The target is coenzyme PQQ synthesis protein D (PqqD) from Albimonas.

Target sequence: MKSTDLLSRREGVLEARVSDDELVLLGPESEEYFGLDAIASDVWERLESPMTLGALIDALAADYDAPAERIEADLTPAIAALVEGGLLSRAAA

Starting nanobody, numbered sequentially along its chain: QVQLVESGGGLVQPGRSLRLSCAASGYGFLLRSIAWYRQAPGKQRELVASISLFGFADYADSVKGRFTISRDNGKNTVYLQMNSLKPEDTAVYYCNVEGTDYWGQGTQVTVSS

This is the structural model for those sequences.
Amino acid sequence: MKSTDLLSRREGVLEARVSDDELVLLGPESEEYFGLDAIASDVWERLESPMTLGALIDALAADYDAPAERIEADLTPAIAALVEGGLLSRAAA
Amino acid sequence: QVQLVESGGGLVQPGRSLRLSCAASGYGFLLRSIAWYRQAPGKQRELVASISLFGFADYADSVKGRFTISRDNGKNTVYLQMNSLKPEDTAVYYCNVEGTDYWGQGTQVTVSS
């Protein structure tokens, strides 16, 4: 996955907030729910509009006051899981 | 569905170190905080350490400075490095996806001379 990849939510994903710290997602073709904690929910909320992976990393690094390299290492596998789970789409630039 | 498998427990002398691993399968591991708990015989399960998606860690006072939690999201694994072990650390150690009923089977840590 490259920093220039464009990330967007899949159409038809249903979401429900079940607590202050938990968002639950159901993809349009998925039979399983995905529970997201507060940090993972923040990532999902930022993707209300499409963003490149690089822009997302930079925004999170700024807001969490953390090195972009650490954000990238932690975030990239999580984004890949959301794409594999049918919740996000990824398009190469 | 998340499945968790703990490993790395054993019998060690006081003052020695162990490293526990929690290997996970499924998507839920990467989307939530992961915690280590421990339970000694006849006691309630207690939080030892937790780590968030971006690596922010919290520790029980009894282990601060001695234990370090870390995660490798690329390997779907969380680690607990336990240094300067004391007899009081003797327990079964469990990993848990916070806010869920997903628990591992546990790994025994025994600290005895």
């Amino acid at each position: 996955m490259k920093s220039t990849d464009l990330l967007s939510r899949r159409e038809g994903v249903l979401e429900a907030r079940v607590s202050d710290d938990e968002l639950v997602l159901l993809g349009p073709e998925s039979e399983e729910y995905f529970g997201l904690d507060a940090i993972a929910s923040d990532v999902w909320e930022r993707l209300e509009s499409p963003m490149t992976l690089g822009a997302l990393i930079d925004a999170l690094a700024a807001d969490y006051d953390a090195p972009a390299e650490r954000i990238e290492a932690d975030l990239t596998p999580a984004i890949a899981a959301l794409v594999e789970g049918g919740l996000l789409s990824r398009a190469a630039a | 569905q998340v499945q968790l498998v703990e490993s790395g427990g054993g019998l060690v002398q006081p003052g020695r170190s162990l490293r526990l691993s929690c290997a996970a399968s499924g998507y839920g591991f990467l989307l939530r905080s992961i915690a280590w708990y421990r339970q000694a015989p006849g006691k309630q399960r207690e939080l030892v350490a937790s780590i968030s998606l971006f690596g922010f860690a919290d520790y029980a006072d009894s282990v601060k400075g001695r234990f370090t939690i870390s995660r490798d999201n690329g390997k779907n694994t969380v680690y607990l490095q336990m240094n300067s072990l004391k007899p009081e650390d003797t327990a079964v150690y469990y990993c848990n996806v916070e806010g869920t009923d997903y628990w591992g089977q546990g790994t025994q840590v025994t600290v005895s001379s």

All structures and effects here are computed rather than measured, and real binding may differ.

## Positions 27 and 54

Is the nanobody's predicted binding stronger or weaker with Tyr27Ser + Phe54Tyr? Weaker, and the variant has no reliable placement. In CDR1, Tyr27 lies against the target's Phe34, Ala81, Glu84 and Gly85 and hydrogen-bonds to Glu84. In CDR2, Phe54 fills a hydrophobic pocket of target residues Ile39, Leu60, Tyr64, Ile71 and Leu75. Losing a ring or burying a hydroxyl could each be costly. The starting design remains the incumbent.

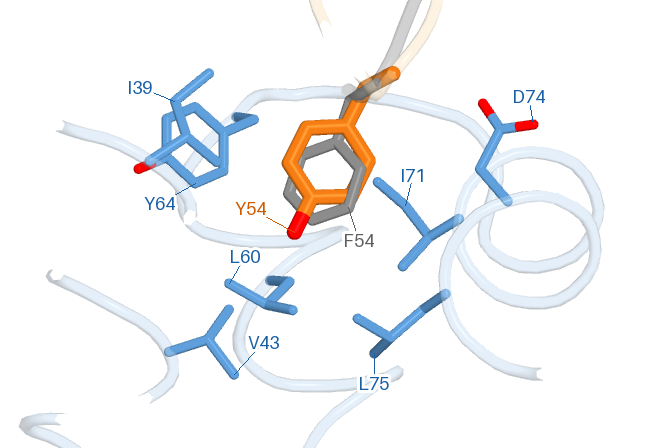
Phe54Tyr, with the old side chain gray, the new one orange, and target residues including Ile39, Leu60 and Ile71 blue. Each close-up shows one of several predicted models, with close polar atoms joined by dashes; the description keeps to bonds found in a majority of the models.

## Position 31

Would you expect Leu31Tyr to enhance affinity, reduce it or be neutral? It reduces predicted affinity and leaves the binding mode uncertain. Leu31 nestles among the target's Phe34, Leu36 and Leu82, while its backbone hydrogen-bonds to that of target Asp37. A bulky ring may not fit so close to this pairing. Leu31 stays.

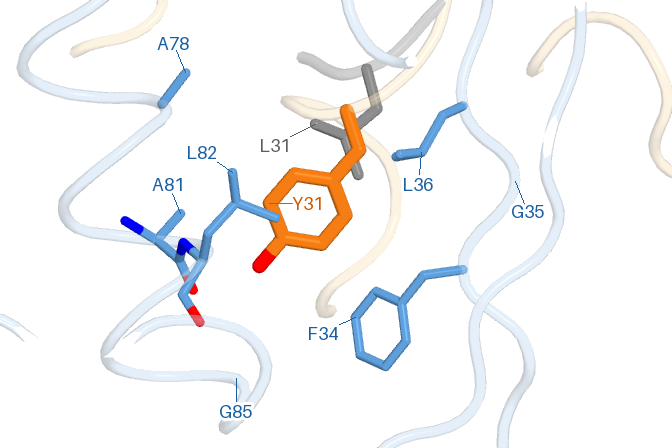
Leu31Tyr beside target Phe34, Leu36 and Leu82.

## Positions 33, 54 and 56

Does Ser33Asn + Phe54Trp + Phe56Gln make a better or a worse binder? A worse one, by prediction, with no dependable docking. The incumbent's Ser33 hydrogen-bonds to target Asp37, and Phe56 covers target Ile39 and Tyr64 beside the pocket. Tryptophan may crowd that pocket and glutamine removes hydrophobic cover, but the effects cannot be separated. None is kept.

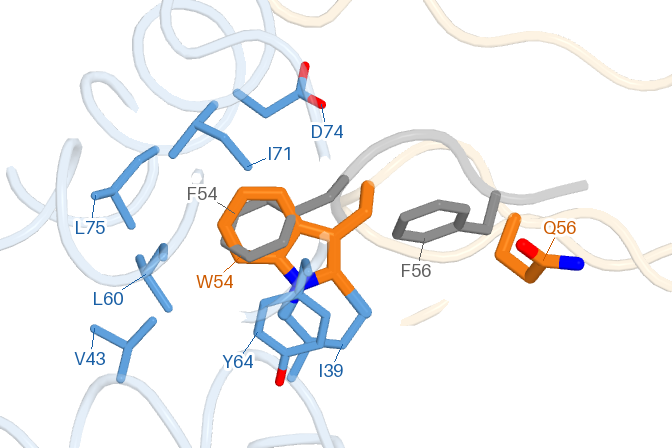
Phe54Trp + Phe56Gln near target Ile39, Leu60 and Tyr64.

## Positions 31 and 53

Should Leu31Ile + Leu53Ile keep, gain or lose binding? It is expected to lose binding, and no convincing complex forms. Like Leu31, Leu53 occupies a nonpolar patch, formed by target Ile39, Ala40 and Ala78. Isoleucine is similarly hydrophobic but branches nearer the backbone, so shape may matter at one or both sites. The incumbent stands.

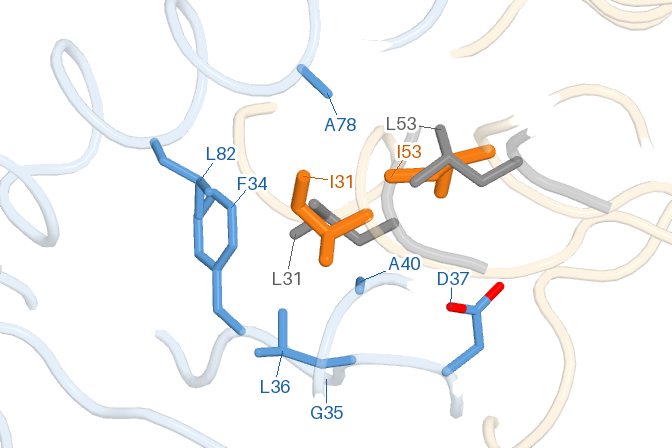
Leu31Ile + Leu53Ile among target Leu36, Ala40, Ala78 and Leu82.

## Position 55

Which word fits the modelled binding of Gly55Gln, stronger or weaker? Stronger, by a wide margin. Gly55 in CDR2 only grazes the target's Arg70 and Asp74, whereas glutamine rests against both and hydrogen-bonds to Asp74. Leu53 trades target Ala40 for Asp74, and the Phe54 backbone also bonds to Asp74. A neutral amide seems well suited to this charged helix surface. The variant becomes the incumbent.

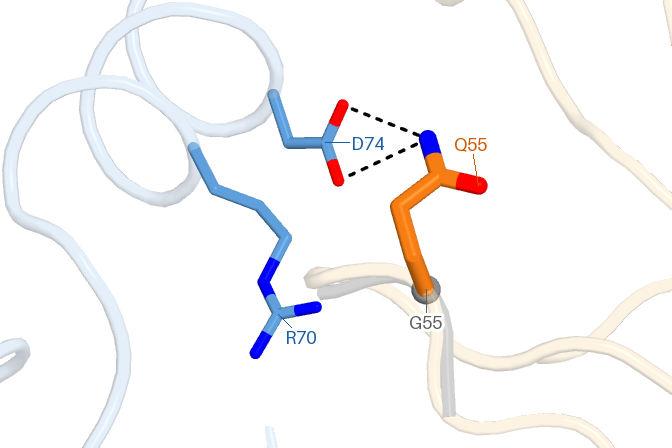
Gly55Gln next to target Arg70 and Asp74.

## Positions 30, 33 and 54

How would you classify Leu30Trp + Ser33Asp + Phe54Tyr: enhancing, reducing or neutral? It sharply reduces predicted affinity, with no trustworthy placement. Leu30, which touches target Pro77, becomes much bulkier. Aspartate at 33 would put a negative charge beside target Asp37, and tyrosine again brings a hydroxyl to the pocket. Any of these could be responsible, and all are dropped.

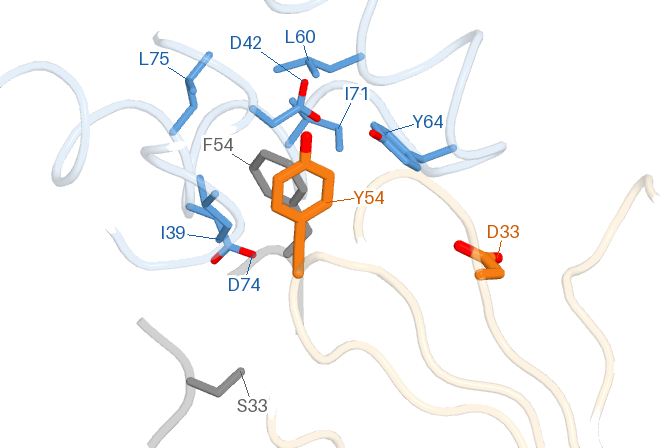
Phe54Tyr + Ser33Asp with target Ile39, Asp42, Leu60 and Asp74.

## Positions 33 and 52

Is the binder better or worse for Ser33Thr + Ser52Arg? Better, the prediction says. Threonine preserves serine's hydrogen bonds to target Asp37. Ser52 skims target Ile39, and arginine also brushes Asp37, perhaps offering favorable charge.

Leu31 exchanges target Phe34 for Ala78, Leu53 regains Ala40, and Phe56 reaches Asp65. Meanwhile, Phe54 leaves target Tyr64, and Gln55 no longer rests against Asp74, though their hydrogen bond survives. Neither mutation can claim the gain alone, and both join the incumbent.

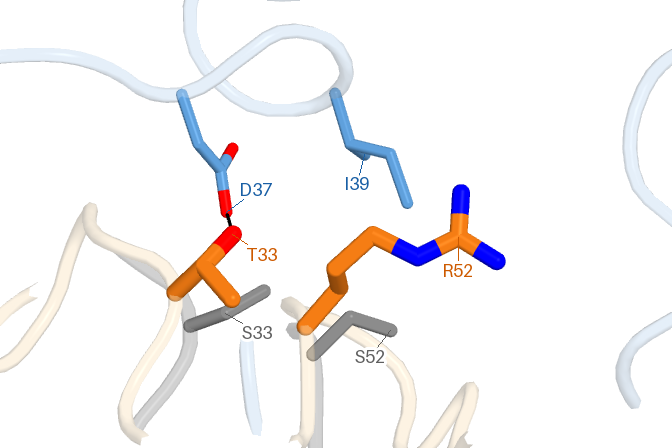
Ser33Thr + Ser52Arg by target Asp37 and Ile39.

## Positions 30 and 98

What do you expect of Leu30Val + Glu98Arg: binding kept, gained or lost? Kept at about the same predicted level. Valine touches target Ala78 just as leucine does, and position 98 in CDR3 has no lasting target contact with either charge. Tyr27 loses target Ala81 and framework Asn73 loses its hydrogen bond to the target's Asp74 backbone, apparently at little cost. The incumbent is unchanged.

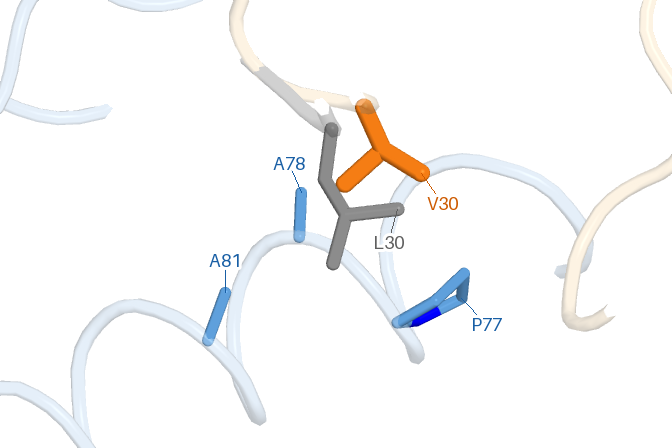
Leu30Val near target Pro77, Ala78 and Ala81.

## Position 54

Does Phe54His bind more strongly or more weakly? Far more weakly in the prediction, which cannot settle on a complex. Phe54 is surrounded by target Ile39, Leu60, Ile71, Asp74 and Leu75. Histidine is aromatic too, but smaller and more polar, so it probably suits this largely oily pocket poorly. Phe54 stays.

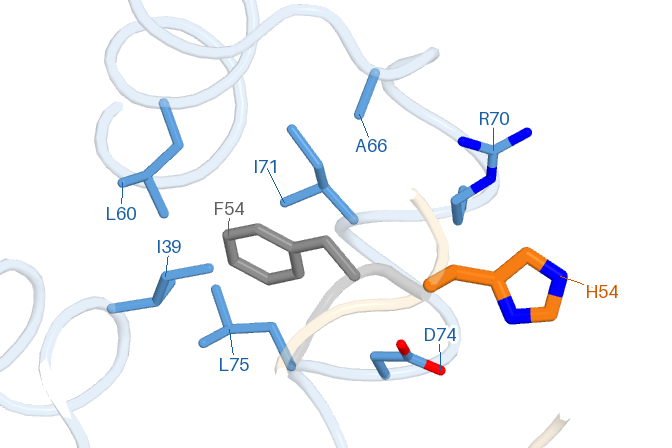
Phe54His laid onto the earlier design's pose, among target Ile39, Leu60, Ile71 and Leu75.

## Positions 54 and 56

Is Phe54Met + Phe56Val affinity-enhancing, affinity-reducing or neutral? Strongly affinity-reducing, as computed. Methionine touches target Ile39, Tyr64 and Ile71 but loses Leu60, Leu75 and the backbone bond to Asp74. Valine retains only Ile39, giving up Tyr64, Asp65 and Ala66. Arg52 and Leu53 engage target Asp37, but Thr33 loses its backbone bond there, and Arg32 loses its salt bridge to target Glu22. Hydrophobicity without the rings seems insufficient, and the variant is set aside.

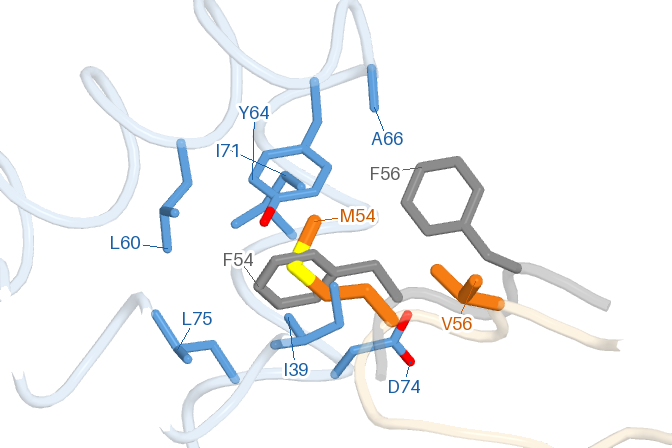
Phe54Met + Phe56Val with target Ile39, Leu60, Tyr64 and Ile71.

## Positions 33 and 54

Will Thr33Ile + Phe54Ser give a better binder or a worse one? A far worse one is predicted, with no credible docking. Isoleucine lacks the hydroxyl that threonine offers target Asp37, and serine would leave the hydrophobic pocket mostly empty. Either could explain the loss, so the incumbent keeps both its residues.

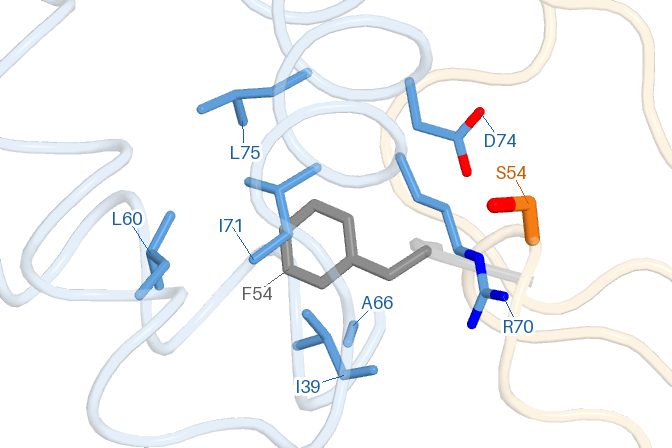
Phe54Ser laid onto the earlier design's pose, among target Ile39, Leu60, Ile71 and Leu75.

## Position 33

Is Thr33Tyr likely to keep, gain or lose binding? It is predicted to lose a great deal. Tyrosine still touches target Asp37, but gives up threonine's hydrogen bonds there and bonds to Glu22 instead. The Arg32 salt bridge to Glu22 and the Gln55 bond to target Asp74 disappear, despite new Asp37 contacts from Arg52 and Leu53. A hydroxyl apparently needs to sit close to the backbone here. Thr33 stays.

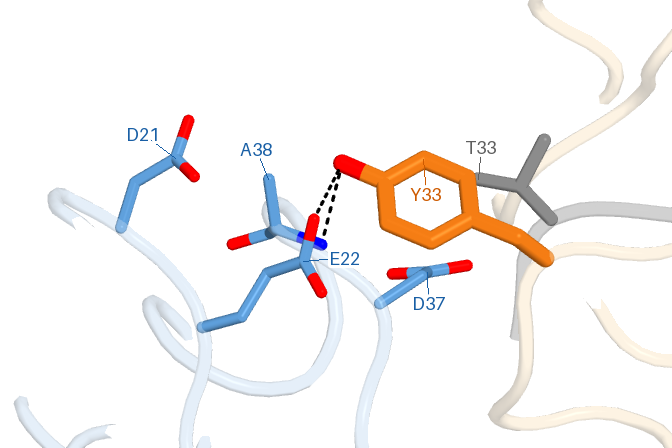
Thr33Tyr beside target Glu22 and Asp37.

## Positions 27 and 54

Stronger or weaker: what is predicted for Tyr27Phe + Phe54Met? Much weaker. Phe27 makes no persistent contact where tyrosine meets target Phe34, Ala81 and Glu84. Methionine reaches Leu60 this time but again loses Leu75 and the backbone bond to Asp74. Arg32 loses its salt bridge and Thr33 its bonds to target Asp37, which Arg52 and Leu53 now engage. The interface seems to shift, though either mutation could be the cause. Neither is kept.

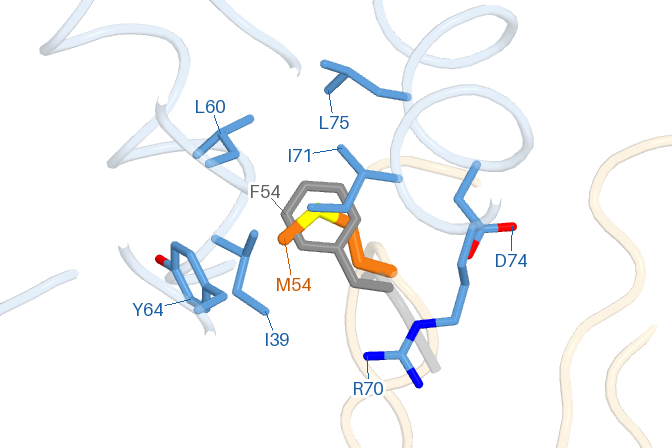
Phe54Met among target Ile39, Leu60, Tyr64 and Ile71.

## Positions 30, 53 and 98

Where does Leu30Val + Leu53Met + Glu98Lys belong: enhancing, reducing or neutral? It enhances predicted affinity. Valine adds target Pro77 to the Ala78 contact, and methionine adds Ala78 to Ile39 and Ala40. Lys98, like glutamate, has no stable target contact. Phe54 swaps target Leu75 for Tyr64, Tyr27 loses Ala81, and Gln55 loses its bond to Asp74. Fuller coverage of the nonpolar helix faces may outweigh these losses, though no single mutation earns the credit. This is the new incumbent.

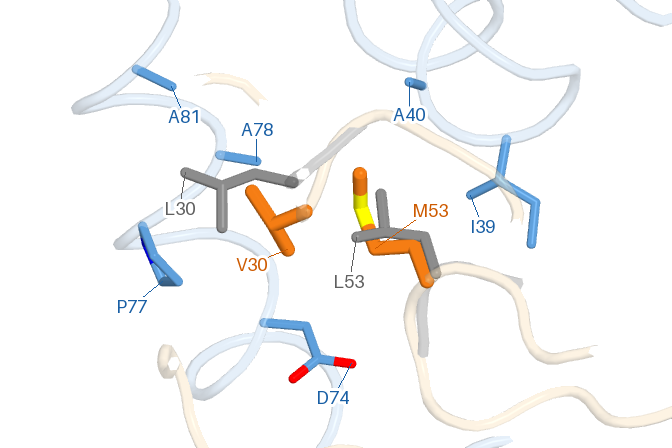
Leu53Met + Leu30Val near target Ile39, Ala40, Pro77 and Ala78.

## Positions 30 and 53

Would you judge the binder better or worse with Val30Ala + Met53Leu? Neither, as predicted binding stays comparable. Alanine keeps target Ala78 but loses Pro77, while leucine keeps Ile39 and exchanges Ala40 and Ala78 for Asp74. Phe54 recovers target Leu75, and Gln55 and Asn73 regain their bonds to Asp74. These trades may cancel, suggesting that methionine is not essential. Val30 and Met53 remain.

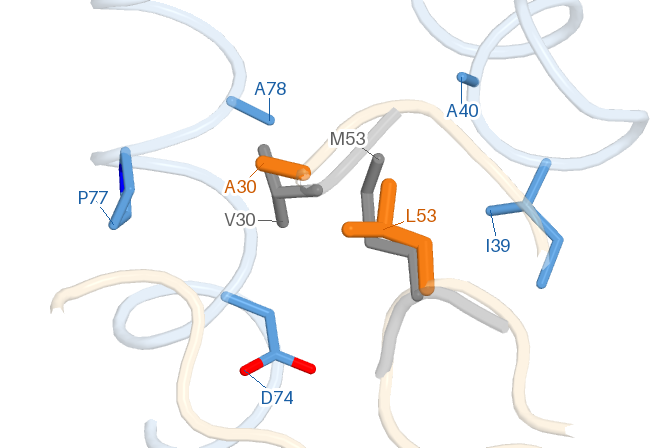
Met53Leu + Val30Ala near target Ile39, Asp74, Pro77 and Ala78.

## Positions 30 and 54

Can Val30Ile + Phe54Val be expected to keep, gain or lose binding? To lose it heavily, according to the prediction. Isoleucine preserves the contacts with target Pro77 and Ala78. Valine retains Ile39, Ile71 and the backbone bond to Asp74 but falls short of Leu60 and Tyr64. Although the Met53 backbone gains a bond to target Asp37, the underfilled pocket is the likelier influence. The incumbent holds.

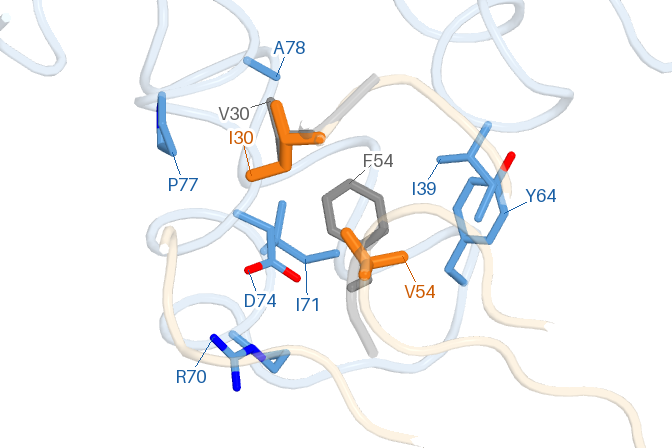
Phe54Val + Val30Ile with target Ile39, Tyr64, Ile71 and Pro77.

## What the target asks of a binder

The best design carries Leu30Val + Ser33Thr + Ser52Arg + Leu53Met + Gly55Gln + Glu98Lys. Its predicted binding far exceeds that of the start, although the modelled interface is only moderately certain.

Final sequence: QVQLVESGGGLVQPGRSLRLSCAASGYGFVLRTIAWYRQAPGKQRELVASIRMFQFADYADSVKGRFTISRDNGKNTVYLQMNSLKPEDTAVYYCNVKGTDYWGQGTQVTVSS

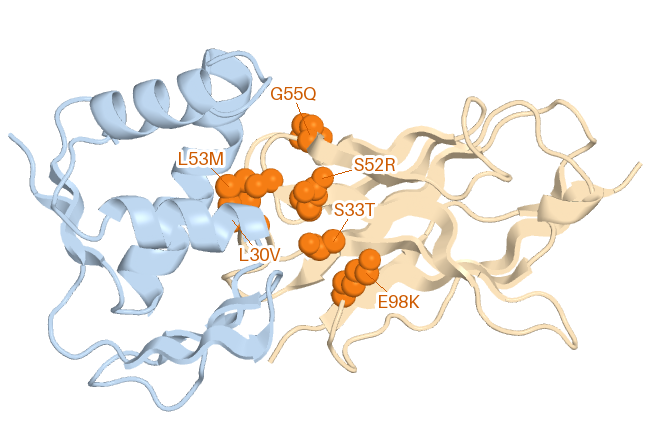
The final complex, with the target pale blue, the binder pale orange, and side chains that differ from the start as orange spheres.

The predictions favor a hydrophobic anchor in CDR2, with Phe54 in the pocket of target Ile39, Leu60, Tyr64 and Ile71, and Phe56 alongside. Every variant replacing Phe54 fares worse, although only histidine is tested alone. Gln55, beside target Arg70 and Asp74, gives the one gain traceable to a single mutation, even though its hydrogen bond is absent from the final design.

In CDR1, they favor Leu31 pairing its backbone with target Asp37, a small hydroxyl residue at 33 bonding to that same aspartate, and Arg32 bridging to target Glu22. Aliphatic side chains suit positions 30 and 53, over target Pro77, Ala78 and Ala40, with some freedom in size. Tyr27 and Arg52 are reasonable to retain, though their separate contributions are unknown.

The predictions argue against tyrosine at 31 or 33, against a polar or smaller residue at 54, and against changes that disturb the bonds to target Asp37 and Glu22.